A shallow protein surface asks a binder to solve two chemical problems at once: to cover exposed nonpolar groups, and to replace the water it strips from polar ones. The site considered here, on a bacterial protein-tyrosine-phosphatase, mixes aromatic rings, amides, charges and open backbone across loops and helices.

The target sequence is: MTVSPASIRNILFICAGNICRSPMAEWQLKALLWENAITGMQVGSAGLIALPGNSASFNAVRVARENSISLEEHKARPITTELIDNADLVLIMESHQGHELITEHPQASEKILLLRHFARYGSRERGISDPYGRNLEAYRFCFEDIKECVESLYEWLLEANQS

The starting design, a 92-residue minibinder, is: QTYLSVYRGYEPIPKYDPETGKVTFTVPYDPDDDDEDQVYVLAEYDEKGKVLSQREITKEEAEVLMKQAEAAGGVKKGPIVVVKEPAKKLLQ

A model of the two together, with the target as the first chain:
């Protein structure tokens, strides 16, 4: 991967439905940027099979709220060519999502990474499993896995600002 | 509003089939779940399975609604019932 953190201004998180994993990641990164007064960054999310306007999963909203992150205003949206083209970095939850995106958008291959690429612990080659339809503990585990990756991503993005 | 679910813990997964115009719900219920933090939820869906509303409800309210949904032809799997029915009919 040749993407430099200094060149990143627009980050797009992708999952299947855009109701669990990708809104969790989006709003966790937004919170970090806001808490540290970082401006000039655009953060969003979309889904490969999203129903436009769908709310975040009830359990995703609950787990985010337990961690002071609000997903109540989130509205799902399908991925589009415009969203991918405007993104500087596209972060997927599972490898098959990357294969699907590259098939439809081959020019984007160099900016698509697993979110777990930024993981500090465990395998960086595994995905973040879909918690949808599982119990609350699966959502909590998913939220924490995403949190660790997003915190590492945030630090990586700040490397260019350390002068 | 076309579909309604009442569930504890395990969110039903709607999947719209454009060939039939119907939504099917998958319910991956695990009876060995011991998470005491789980709550009862009432969710309402449109004809394509989009969530129109969702809210926490009491166990007592959920038990009434589950019985009404089953009587209206709803499908039950453990502590989860899904039915194709307007909410106004069941909530009266």
């Amino acid at each position: 991967m040749t993407v430099s953190p200094a060149s990143i201004r627009n980050i797009l998180f992708i999952c299947a439905g855009n109701i669990c994993r990708s809104p969790m990641a989006e709003w966790q990164l937004k919170a970090l940027l806001w808490e540290n007064a970082i401006t000039g960054m655009q953060v969003g999310s979309a889904g490969l099979i999203a129903l436009p306007g769908n709310s975040a999963s009830f359990n995703a909203v609950r787990v985010a709220r337990e961690n002071s992150i609000s997903l109540e205003e989130h509205k799902a949206r399908p991925i589009t060519t415009e969203l991918i083209d405007n993104a500087d970095l596209v972060l997927i939850m599972e490898s098959h999502q990357g294969h699907e995106l590259i098939t439809e958008h081959p020019q984007a291959s160099e900016k698509i990474l697993l979110l777990r690429h930024f993981a500090r612990y465990g395998s960086r080659e595994r995905g973040i499993s879909d918690p949808y339809g599982r119990n609350l503990e699966a959502y909590r585990f998913c939220f924490e896995d995403i949190k660790e990756c997003v915190e590492s991503l945030y630090e990586w993005l700040l490397e260019a600002n350390q002068s | 509003q076309t579909y309604l679910s009442v569930y504890r813990g395990y969110e039903p997964i709607p999947k719209y089939d454009p060939e039939t115009g119907k939504v099917t719900f998958t319910v991956p219920y695990d009876p060995d779940d011991d998470d005491e933090d789980q709550v009862y939820v009432l969710a309402e869906y449109d004809e394509k399975g989009k969530v129109l509303s969702q809210r926490e409800i009491t166990k007592e309210e959920a038990e009434v609604l589950m019985k009404q949904a089953e009587a209206a032809g709803g499908v039950k799997k453990g502590p989860i019932v899904v039915v194709k029915e307007p909410a106004k009919k069941l909530l009266q």

All structures and outcomes here are computed, and no experiment backs them.

At the outset, a binder loop spanning G9 to E11 lies against the target. There E11 hydrogen-bonds to the target's S57, Y139 and F58 backbone. The binder's V39, V41 and Q54 gather around the target's F58, while binder D37 forms a salt bridge with target R140. Every mutation below is in the binder, and each mutant is made from, and compared with, the best design so far.

The predicted effect of E11R with D35E is that binding gets much weaker. No reliable complex emerges, and the starting design stays. Arginine puts a long cation where the loop's glutamate accepts hydrogen bonds, a plausible mismatch. D35E, in another loop, keeps a negative charge near the target's E137. The two effects cannot be separated.

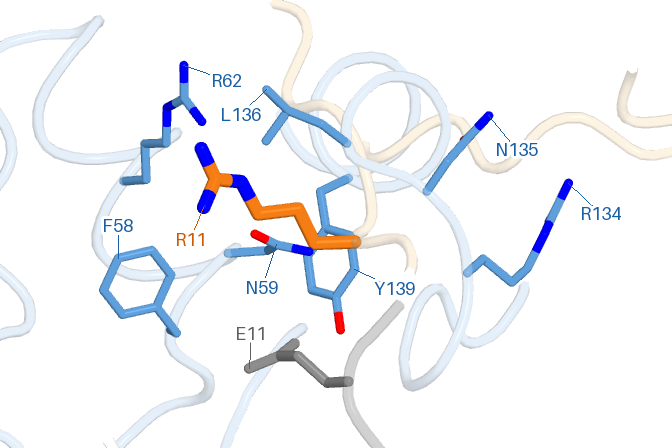
E11R is shown near target F58, N59 and Y139, with the old side chain gray, the new one orange and target residues blue. These views use one predicted model apiece and draw its polar contacts as dashes; a bond that most other predictions lack is treated as absent in the text.

Should the binder carry P28M and V83P, its predicted affinity will rise. Both are loop positions. Methionine rests on the target's G133, as proline does, and position 83 has no lasting contact in either form. Elsewhere, binder D33 gains a hydrogen bond to target N135, and binder Q38 gains one to the backbone of target L136. The loops may settle differently, though neither mutation can claim the credit alone. This becomes the best design so far.

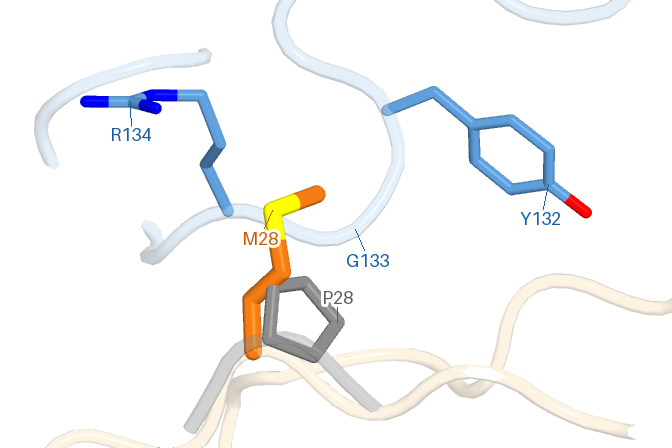
P28M is shown beside target Y132, G133 and R134.

The Y10S and E56V mutant looks like a large step backward in the model. The ring of binder Y10 lies against the target's R134 and N135, a surface that serine is probably too small to cover. E56, on a strand, only grazes target F58. The mutant has no credible docked structure and is set aside.

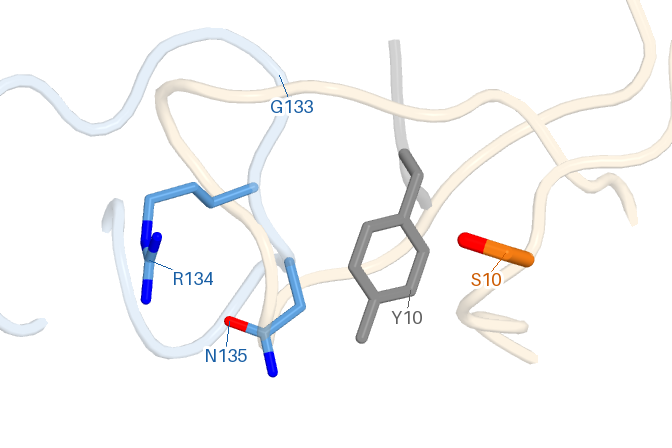
Y10S is shown with target G133, R134 and N135.

With S5A and K48L, the predicted effect is stronger binding. Strand position 5 makes no persistent target contact, and loop position 48 just brushes the target's L51, whether as lysine or leucine. The contacts do not explain the gain. Both mutations join P28M and V83P in the best design so far.

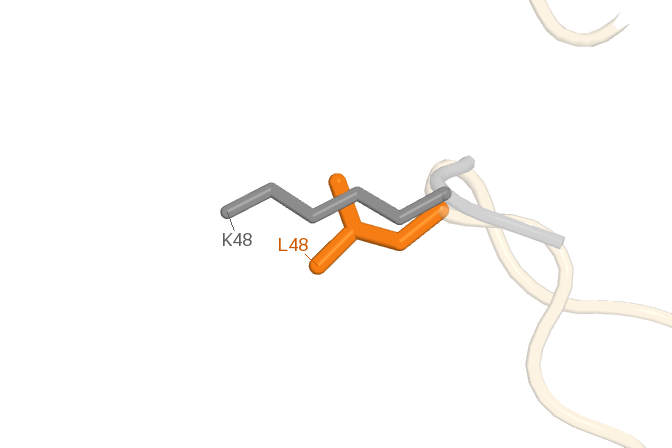
K48L is shown, with no target residue near enough to be drawn.

Should the binder carry E11T and E56W, its computed affinity will fall sharply. Threonine is probably too short to reach glutamate's hydrogen-bond partners or to retain its packing, which by now includes the target's Y132. Tryptophan adds bulk at the fringe of target F58. No dependable pose remains, and neither mutation is kept.

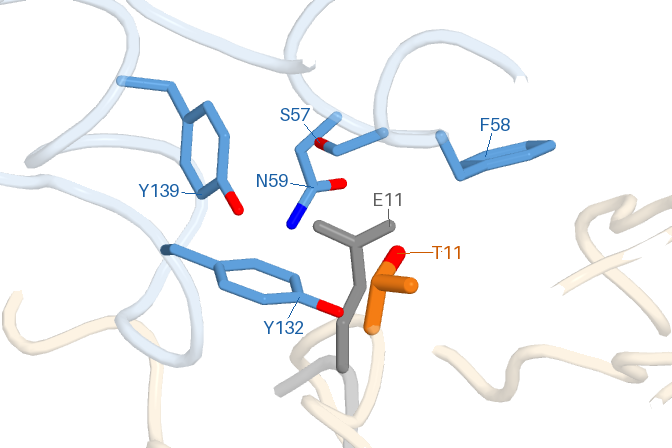
E11T is shown among target S57, F58, N59, Y132 and Y139.

Modelled with E11P and L48F, the binder looks like a major step backward. Proline removes the carboxylate that bonds to the target's S57 and Y139, and it constrains the loop backbone. Phenylalanine enlarges a residue that hardly meets target L51. The first seems the likelier reason that this mutant fails to dock convincingly.

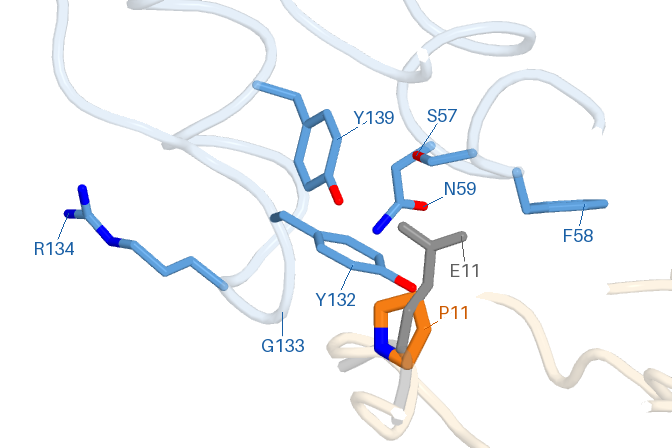
E11P is shown near target S57, F58 and Y139.

The computed effect of Y7F and P12I is much weaker binding. Strand residue Y7 only skims the target's F58, and loop residue P12 only skims its Y132, so direct contacts say little about why the pose becomes uncertain. Proline may hold the neighboring E11 in position, although the lost tyrosine hydroxyl could also matter.

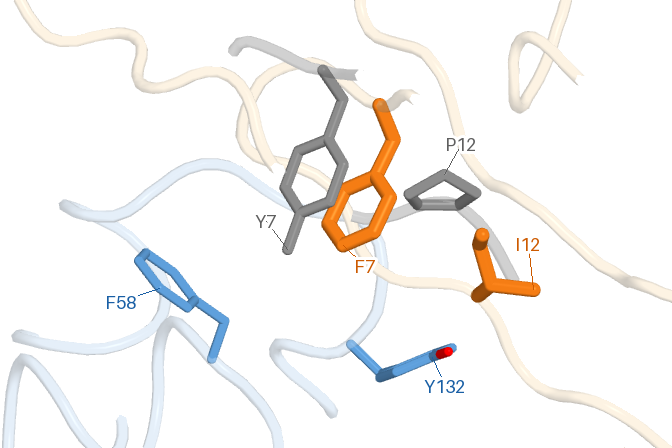
P12I and Y7F are shown with target F58 and Y132.

If the binder takes P12S and Q54N, its affinity is expected to fall steeply. Binder Q54 reaches from a strand to hydrogen-bond with the backbone of target A56 and lean on target F58. Asparagine keeps the amide but, one methylene shorter, may not span the gap. Serine could also loosen the loop at 12. No trustworthy complex results.

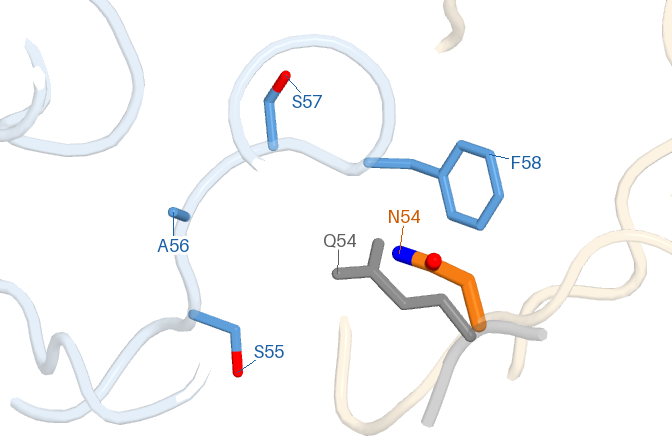
Q54N is shown beside target S55, A56, S57 and F58.

The Y10F and E11R mutant looks far poorer in the prediction. Phenylalanine preserves the ring that lies on the target's R134 and N135, whereas arginine again reverses the charge at 11. With no well-defined pose, suspicion falls on the more drastic change, but Y10F is not tested alone.

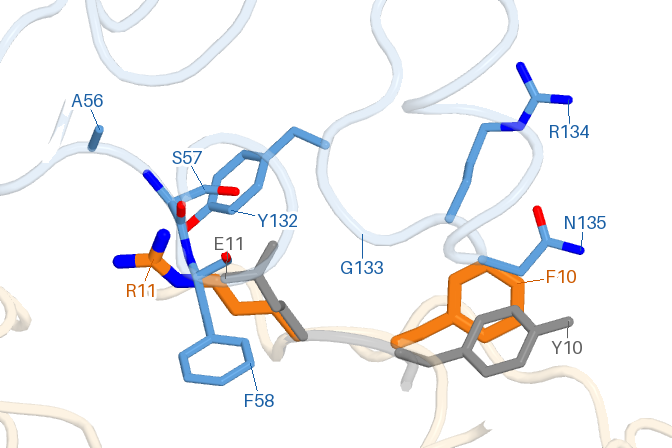
E11R and Y10F are shown near target S57, F58, R134 and N135.

For V39E with Q54S, the modelled effect is weaker binding. Glutamate at loop position 39 keeps valine's contact with target F58, and adds packing and a salt bridge with target R62. Serine at 54, however, loses the hydrogen bond to target A56 and nearly all contact with F58. An exposed ion pair competes with water and may not repay that loss, so the best design so far keeps V39 and Q54.

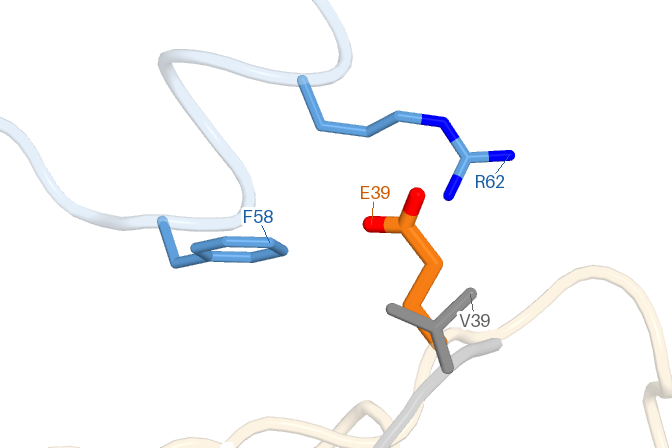
V39E is shown with target F58 and R62.

Should the binder carry E11T and P12M, its modelled affinity will drop a long way. Threonine again shortens the side chain that bonds to target S57 and Y139, while methionine replaces the rigid proline at the edge of target Y132. Either change could explain why the binder finds no reliable placement.

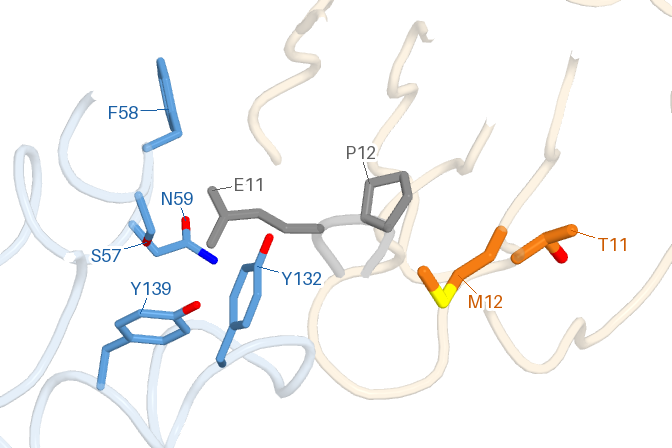
E11T and P12M are shown near target S57, F58, Y132 and Y139.

By computation, the E11M and M28T mutant looks like a severe setback. Methionine roughly matches glutamate's length but is a poor hydrogen-bond acceptor, which suggests that reach alone is insufficient at 11. Yet threonine also shortens the residue covering target G133, so the loss of a clear pose has more than one possible cause.

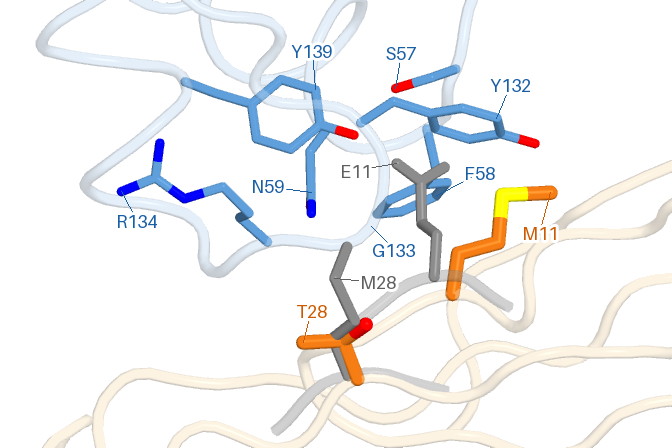
E11M and M28T are shown near target S57, G133 and Y139.

The predicted result of M28Q and D33K is far weaker binding. Glutamine brings a polar amide to the spot where methionine covers the target's G133. Lysine, in a nearby loop, cannot accept the hydrogen bond that aspartate takes from target N135. The model offers no convincing complex.

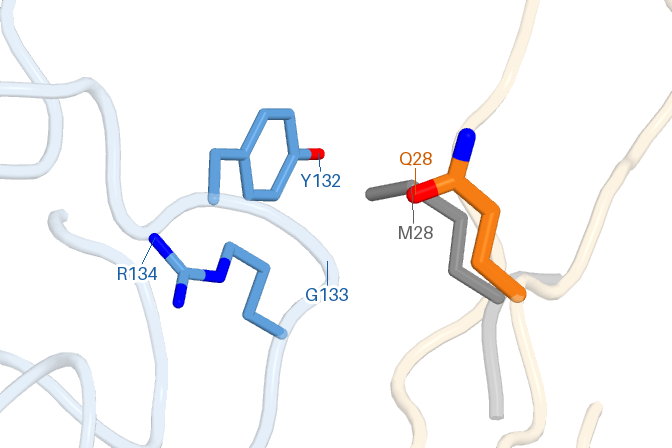
M28Q is shown beside target Y132, G133 and R134.

Given P12L and D37E, the binder's predicted affinity will fall greatly. Loop residue D37 pairs with the target's R140 and bonds through its backbone to the target's R62. Glutamate retains the charge but may misplace it. Leucine also removes the proline at 12, so the uncertain pose cannot be blamed on length at 37 alone.

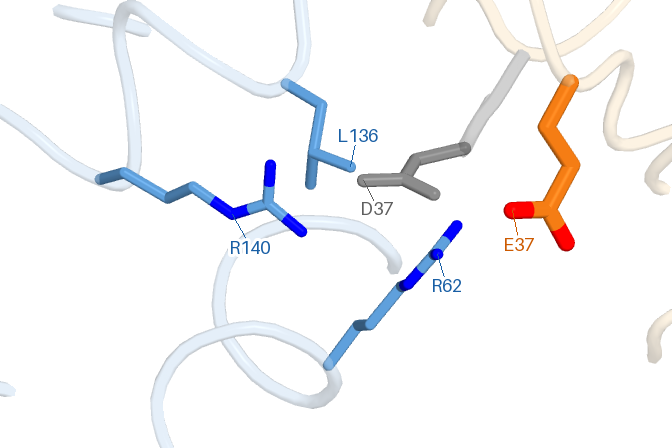
D37E is shown with target R62, L136 and R140.

The G9P and P14G mutant looks like a big step backward in the calculation. The backbone of G9 hydrogen-bonds to target N59, while P14, on a strand, lightly touches target Y132. Stiffening one end of this segment and freeing the other probably alters its path, and no reliable docking survives.

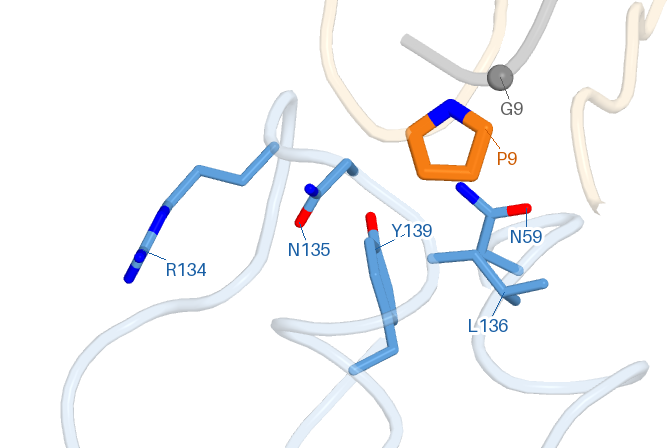
G9P is shown near target N59, R134 and N135.

The expected effect of Y10H and E11D is much weaker binding. Histidine offers a smaller, more polar ring to the target's R134 and N135. Aspartate keeps the charge but may stop short of target S57 and Y139. Even these related side chains, introduced together, leave no credible pose.

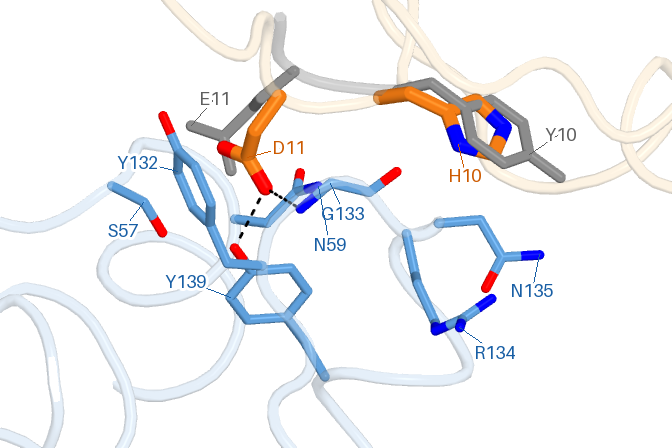
E11D and Y10H are shown near target S57, R134, N135 and Y139.

Should the binder carry D33K and K50A, its affinity is predicted to fall sharply. Lysine at 33 again removes the acceptor for target N135. Alanine trims loop residue K50, whose long chain lies along the target's G53 and N54. Either loss may account for the poorly defined complex.

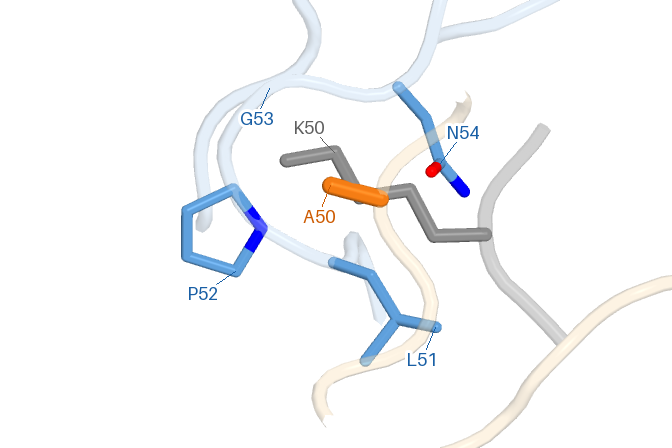
K50A is shown beside target L51, P52, G53 and N54.

The best design overall carries S5A, P28M, K48L and V83P. It has a confidently modelled interface and is predicted to bind far better than the start.

Its sequence is: QTYLAVYRGYEPIPKYDPETGKVTFTVMYDPDDDDEDQVYVLAEYDELGKVLSQREITKEEAEVLMKQAEAAGGVKKGPIVVPKEPAKKLLQ

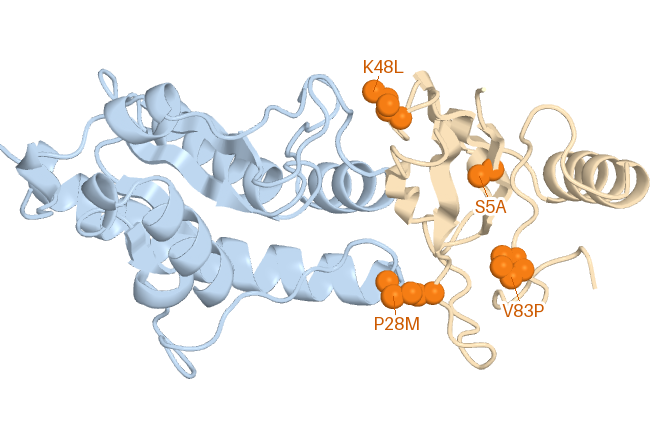
The final complex is shown with the target pale blue, the binder pale orange and the side chains that differ from the start as orange spheres.

Because the mutations come in pairs, what this target wants at any single position remains an inference. The predictions favor glutamate at binder position 11, with both the reach and the acceptor chemistry for the target's S57, Y139 and F58 backbone. Around it, they favor glycine at 9, tyrosine at 10 against target R134 and N135, and prolines at 12 and 14.

The favored design covers target Y132 and G133 with nonpolar I13 and M28. It surrounds target F58 with V39, V41 and Q54, a glutamine long enough to bond to the backbone of target A56. Aspartates at 33 and 37 meet target N135 and R140, binder Q38 bonds to the backbone of target L136, and binder K50 and V51 hold the edge at target N54.

The predictions argue against replacing the binder's E11 or P12, shortening its Q54, or reversing the charge at 33. They also caution against trading a well-placed contact for a new salt bridge.